Our target was dihydroneopterin aldolase from a Rhodospirillaceae bacterium, with this sequence: MTKRLITLEKRESFDLTVENYSVLISDLVLDAKIGIHSYEKVIKQPININIKVAINPPGAFQDDSIKNIVDYEKIVNGVKTLVNQEHTNLVEVLAQKIARLCLEYKTAESAKIKIEKLDIINETKSVGVEVEYKKTFS

The starting binder was a nanobody, numbered here straight along its chain: QVQLVESGGGLVQAGGSLRLSCAASGSTYRGHPSGWYRQAPGKQRELVAAILRRGGTNYADSVKGRFTLSRDNAKNTVYLQMNSLKPEDTAVYYCNVFSEPDYWGQGTQVTVSS

The site had two parts. One ran from His37 to Pro46 of the target, with Tyr39 and Ile43 offering hydrophobic surface. The other was a loop from Leu118 to Lys125, with backbone groups open to hydrogen bonding. Everything said here about structures and binding was calculated, and none of it was measured.

At the start, the binder's Pro33, Ala50, Leu52, Asn58 and Phe98 lay against the first part, and its Glu100 hydrogen-bonded to the target's His37. Binder Leu52 and Arg53 bridged the two parts, while Arg54 reached into the loop. Each variant was built on the baseline, the best design up to that point, and compared with it.

The first variant changed arginine 30 to leucine, proline 33 to asparagine and leucine 52 to isoleucine, for a large predicted loss. No reliable binding arrangement emerged. Arg30, in CDR1, had held no lasting contact, but nearby Pro33 had rested on the target's Tyr39, and Leu52, in CDR2, on Tyr39, Ile43, Gln45 and Asp119. Losing the proline ring or moving the leucine's branch point could have spoiled that fit.

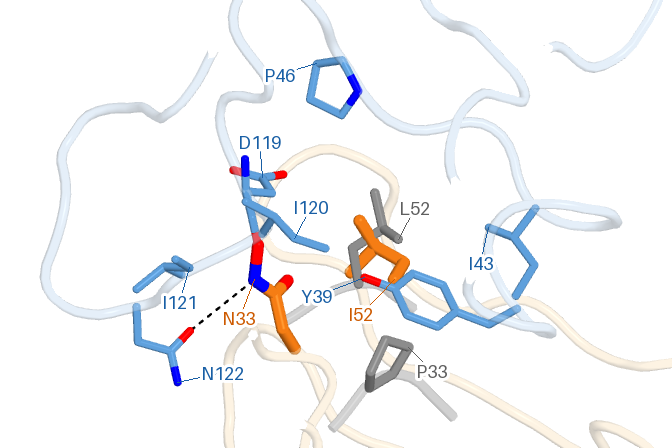
Proline 33 to asparagine and leucine 52 to isoleucine near target Tyr39, Ile43 and Asp119, with old side chains gray, new ones orange and target residues blue. These views use one predicted model apiece and draw its polar contacts as dashes; the text follows the consensus of the predictions, so the two can differ.

Changing phenylalanine 98 to isoleucine, in CDR3, was expected to reduce affinity sharply. The ring had covered the target's Tyr39, Val42 and Ile43, and without it the nanobody could not be placed with confidence. Isoleucine is also hydrophobic, but it is shorter and branches beside the backbone, so greasiness alone was apparently not enough.

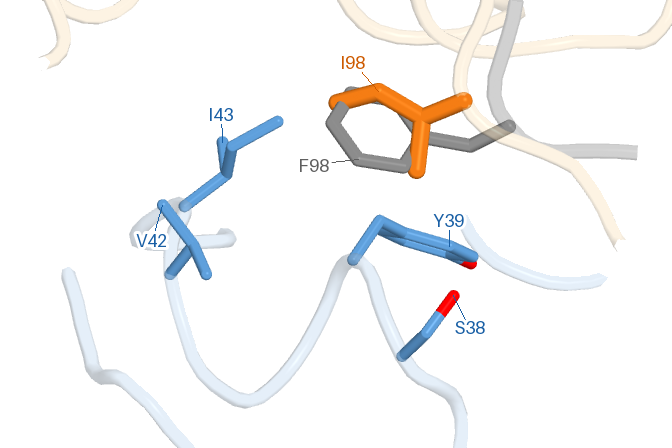
Phenylalanine 98 to isoleucine, beside target Tyr39, Val42 and Ile43.

With phenylalanine 98 to glycine, the modelled interface deteriorated badly. Again there was no dependable complex. Glycine has no side chain to cover that hydrophobic patch, and it may also have loosened CDR3.

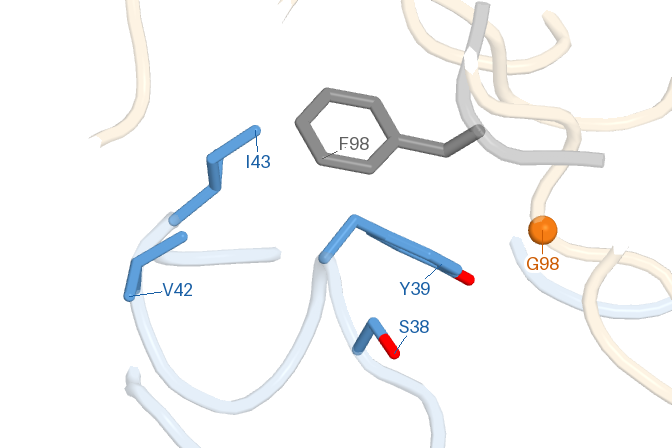
Phenylalanine 98 to glycine, with target Tyr39, Val42 and Ile43.

Phenylalanine 98 to methionine was expected to enhance affinity, and this variant became the baseline. Met98 kept the target's Tyr39 and Ile43 but let go of Val42. The binder's framework Leu47 now met Ile43, and its Arg53 traded packing on Tyr39 for packing on Ile120, adding a hydrogen bond to the Asp119 backbone. A long, flexible side chain plausibly reached the patch while letting its neighbours settle.

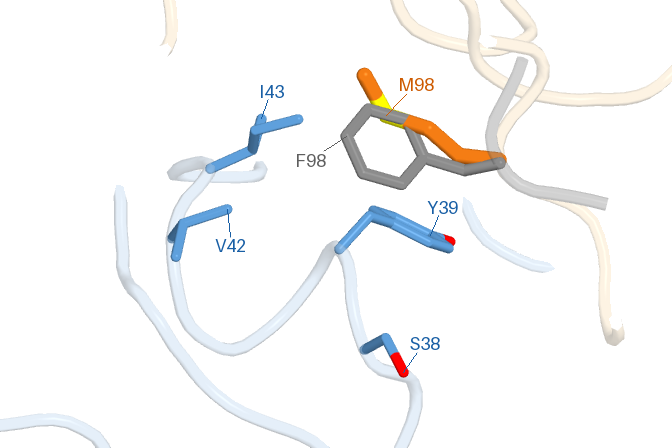
Phenylalanine 98 to methionine, next to target Tyr39, Val42 and Ile43.

Proline 33 to glutamine brought a large predicted loss. Glutamine still lay against the target's Tyr39, but the binder's Leu52 came away from Gln45, and its Arg53 lost a hydrogen bond to Tyr39. The compact, rigid proline may therefore have helped position the neighbouring CDR2.

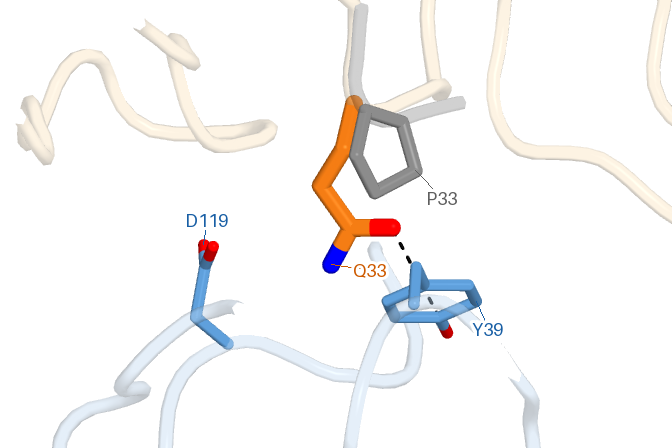
Proline 33 to glutamine, with target Tyr39 and Asp119.

Together, proline 33 to phenylalanine, arginine 54 to lysine and methionine 98 to glycine were expected to hurt severely. No convincing complex formed. Pro33 and Met98 had both leaned on the target's Tyr39, while Arg54 had hydrogen-bonded to the loop backbone at Leu118, Ile121, Thr124 and Lys125. Glycine 98 had already been costly alone, so this said little about the lysine.

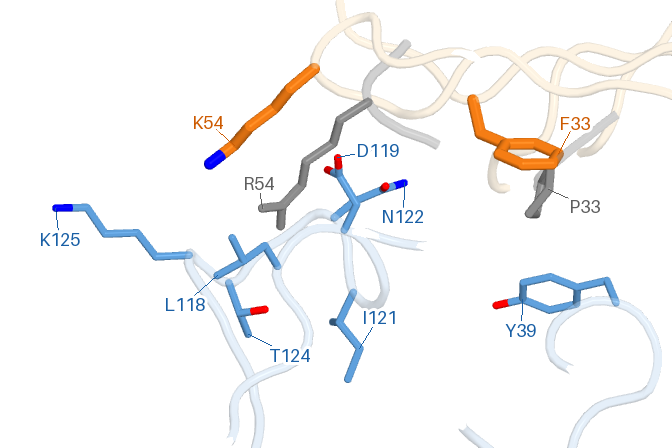
Arginine 54 to lysine and proline 33 to phenylalanine, with target Tyr39 and loop residues including Leu118, Asp119 and Thr124.

The modelled interface also deteriorated greatly with leucine 52 to phenylalanine. In this baseline the leucine sat against the target's Gln45 and Asp119, where the two parts of the site met. The variant had no trustworthy placement, perhaps because a broad, stiff ring did not fit that junction.

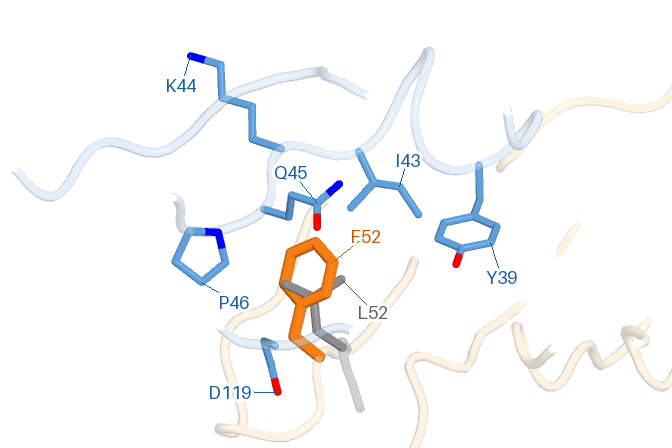
Leucine 52 to phenylalanine, among target Tyr39, Ile43, Gln45 and Asp119.

Next came leucine 52 to aspartate, arginine 53 to glutamate and glutamate 100 to methionine, with a steep predicted loss. The binding arrangement became uncertain. Arg53 had hydrogen-bonded to the target's Tyr39 and Asp119, and Glu100 to His37 and the Ser38 backbone. New negative charges near Asp119 could have been repelled, and methionine could not replace a carboxylate's hydrogen bonds, though these effects were not separated.

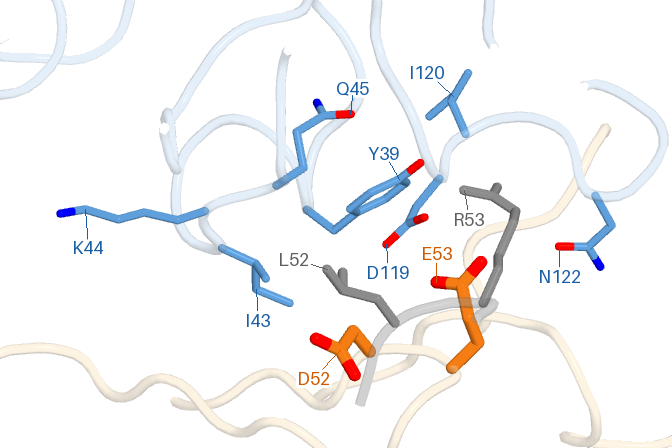
Arginine 53 to glutamate and leucine 52 to aspartate, near target Tyr39, Gln45, Asp119 and Ile120.

A variant combining glycine 31 to serine, arginine 53 to glycine and arginine 54 to histidine was expected to reduce affinity heavily. It could not be reliably positioned. Gly31 had only grazed the target's Asn122, whereas the arginines had supplied most of the hold on the loop. Removing their reach and positive charge seemed the likelier cause.

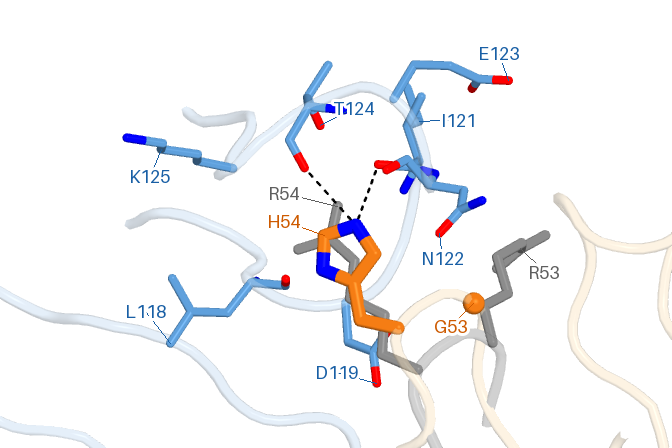
Arginine 54 to histidine and arginine 53 to glycine, by target Leu118, Asp119, Asn122 and Thr124.

On its own, arginine 54 to asparagine was expected to hurt. Asn54 still packed against the target's Asp119 and bonded to it through its own backbone, but the hydrogen bonds to the backbone of Leu118, Ile121, Thr124 and Lys125 disappeared. The binder's Leu52 also left Gln45. Asparagine was probably too short, and it lacked the positive charge that suits backbone carbonyls.

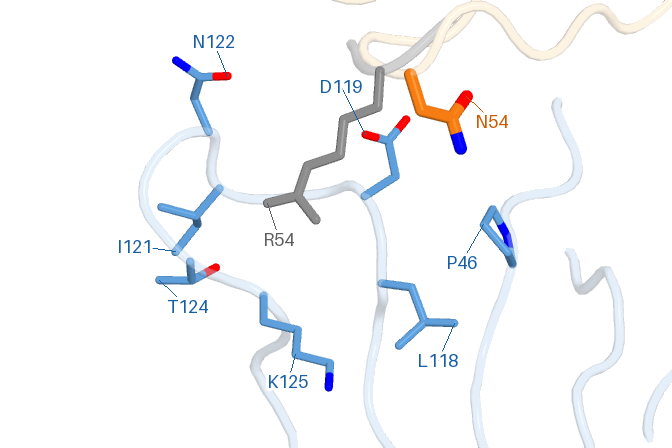
Arginine 54 to asparagine, facing target Leu118, Asp119, Ile121, Thr124 and Lys125.

Glycine 31 to threonine, proline 33 to leucine and leucine 52 to phenylalanine produced a large predicted loss. No credible complex remained. The edits added bulk where the binder had approached the target's Asn122, Tyr39, Gln45 and Asp119. Phenylalanine 52 had been damaging alone and might have been sufficient here.

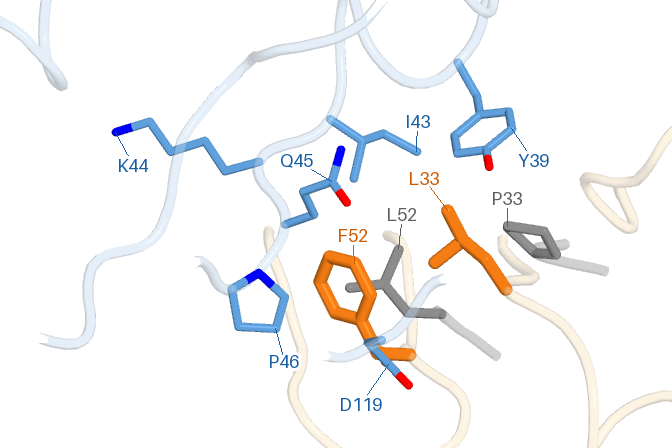
Leucine 52 to phenylalanine and proline 33 to leucine, near target Tyr39, Gln45 and Asp119.

With tyrosine 29 to leucine, arginine 54 to lysine and serine 99 to aspartate, the modelled interface improved, and all three edits entered the baseline. Lys54 kept hydrogen bonds to the target backbone at Leu118 and Thr124, gave up those at Ile121 and Lys125, and added packing on Leu118 and Asn122 to the existing Asp119 contacts. Like arginine, it offered a positive charge on a long arm. The binder's Arg30 gained a backbone hydrogen bond to Asn122, while Arg53 lost its bond to the Asp119 backbone and Glu100 its packing on His37. Positions 29 and 99 had no persistent target contact before or after, but they could have acted indirectly, so no single edit earned the credit.

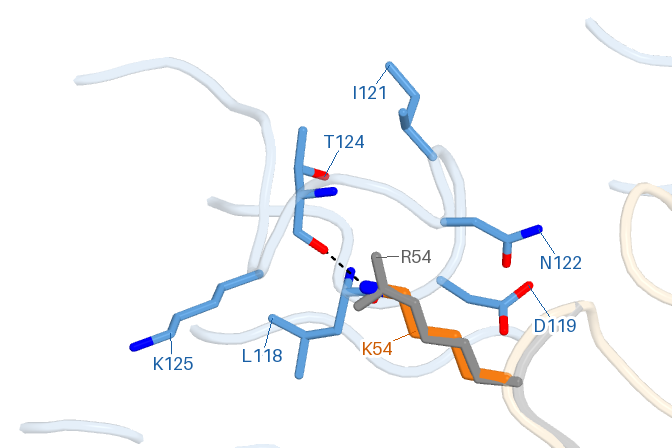
Arginine 54 to lysine, with target Leu118, Asp119, Asn122 and Thr124.

Affinity was expected to fall sharply with proline 33 to leucine, leucine 52 to phenylalanine and asparagine 58 to glycine. The nanobody had no well-defined position. Besides disturbing the packing at 33 and 52 again, this removed the CDR2 side chain that had lain on the target's Ile43 and Lys44 and hydrogen-bonded to the Lys44 backbone. Its separate cost could not be read.

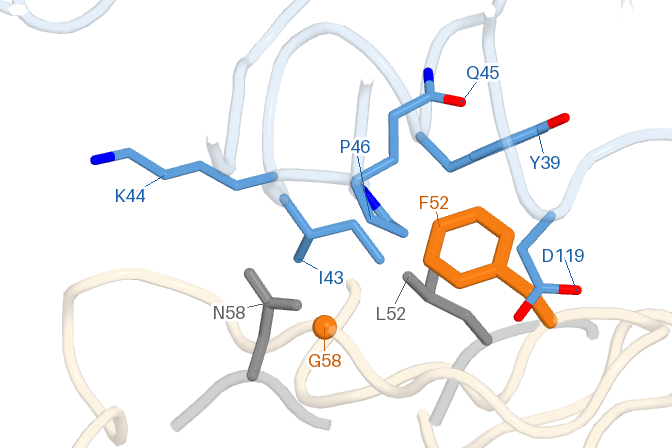
Leucine 52 to phenylalanine and asparagine 58 to glycine, beside target Ile43, Lys44, Gln45 and Asp119.

Arginine 30 to serine, asparagine 58 to glycine and methionine 98 to phenylalanine gave a large predicted loss. This time the binder shifted on the target. Ser30 lost the bond to Asn122, Gly58 merely brushed Val42 and Ile43, and Phe98 lay on His37 and Tyr39 instead of Tyr39 and Ile43. The binder's Leu47 and Leu52 found new packing on Tyr39, but Leu52 left Asp119, Lys54 stopped packing on Leu118, and Arg53 lost its bond to Tyr39. Since phenylalanine had been tolerated at the start, losing the Asn58 anchor may have contributed to the slide.

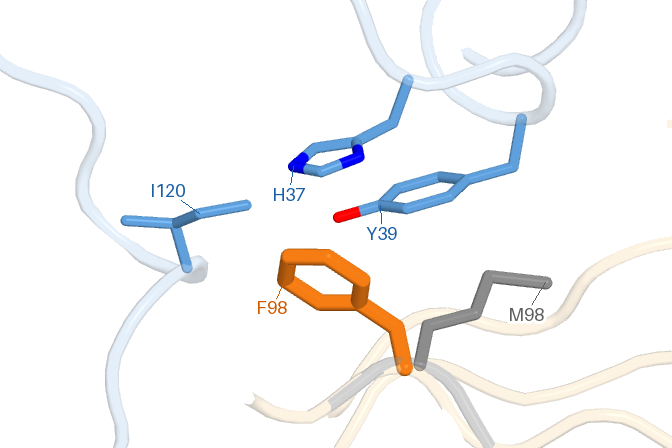
Methionine 98 to phenylalanine, with the old binder laid onto the new pose, near target His37, Tyr39 and Ile120.

Arginine 53 to tyrosine, lysine 54 to asparagine and glutamate 100 to histidine were expected to hurt greatly. No arrangement could be trusted. The replaced side chains had hydrogen-bonded to the target's Tyr39, loop backbone and His37, respectively. Asparagine 54 alone had been less harmful in an earlier baseline, which suggested that the other edits added to the damage.

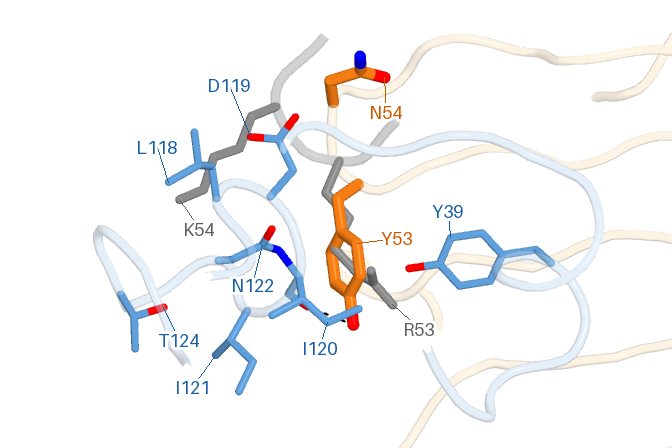
Arginine 53 to tyrosine and lysine 54 to asparagine, with target Tyr39, Leu118, Asp119, Ile120 and Thr124.

The best design overall therefore carried tyrosine 29 to leucine, arginine 54 to lysine, phenylalanine 98 to methionine and serine 99 to aspartate. It showed a large predicted gain over the start, with a moderately confident modelled interface, and its sequence was: QVQLVESGGGLVQAGGSLRLSCAASGSTLRGHPSGWYRQAPGKQRELVAAILRKGGTNYADSVKGRFTLSRDNAKNTVYLQMNSLKPEDTAVYYCNVMDEPDYWGQGTQVTVSS

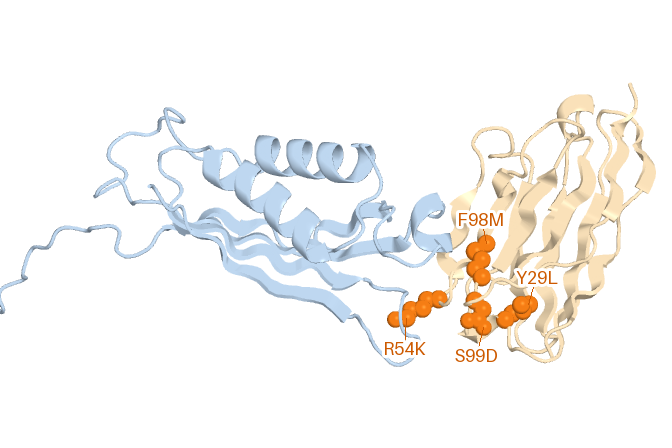
The whole final complex, with the target pale blue, the binder pale orange and side chains that differ from the start as orange spheres.

So what did this target want from a binder? On the target's Tyr39 and Ile43, the predictions favored well-fitted hydrophobic side chains: methionine at binder position 98, ahead of phenylalanine, with proline at 33 and support from Leu47 and Ala50. They favored leucine at 52, against Gln45 and Asp119. For the target's loop they favored a long, positively charged side chain at 54, lysine or arginine, able to reach the backbone. The best design also kept Arg53, Asn58 and Glu100 as hydrogen-bonding partners for Tyr39, Lys44 and His37, although these were only ever changed alongside other edits.

The predictions argued against isoleucine or glycine at 98, glutamine at 33, phenylalanine at 52 and a short, neutral side chain at 54. Less certainly, they warned against any other replacement of Pro33 and against negative charge near the target's Asp119.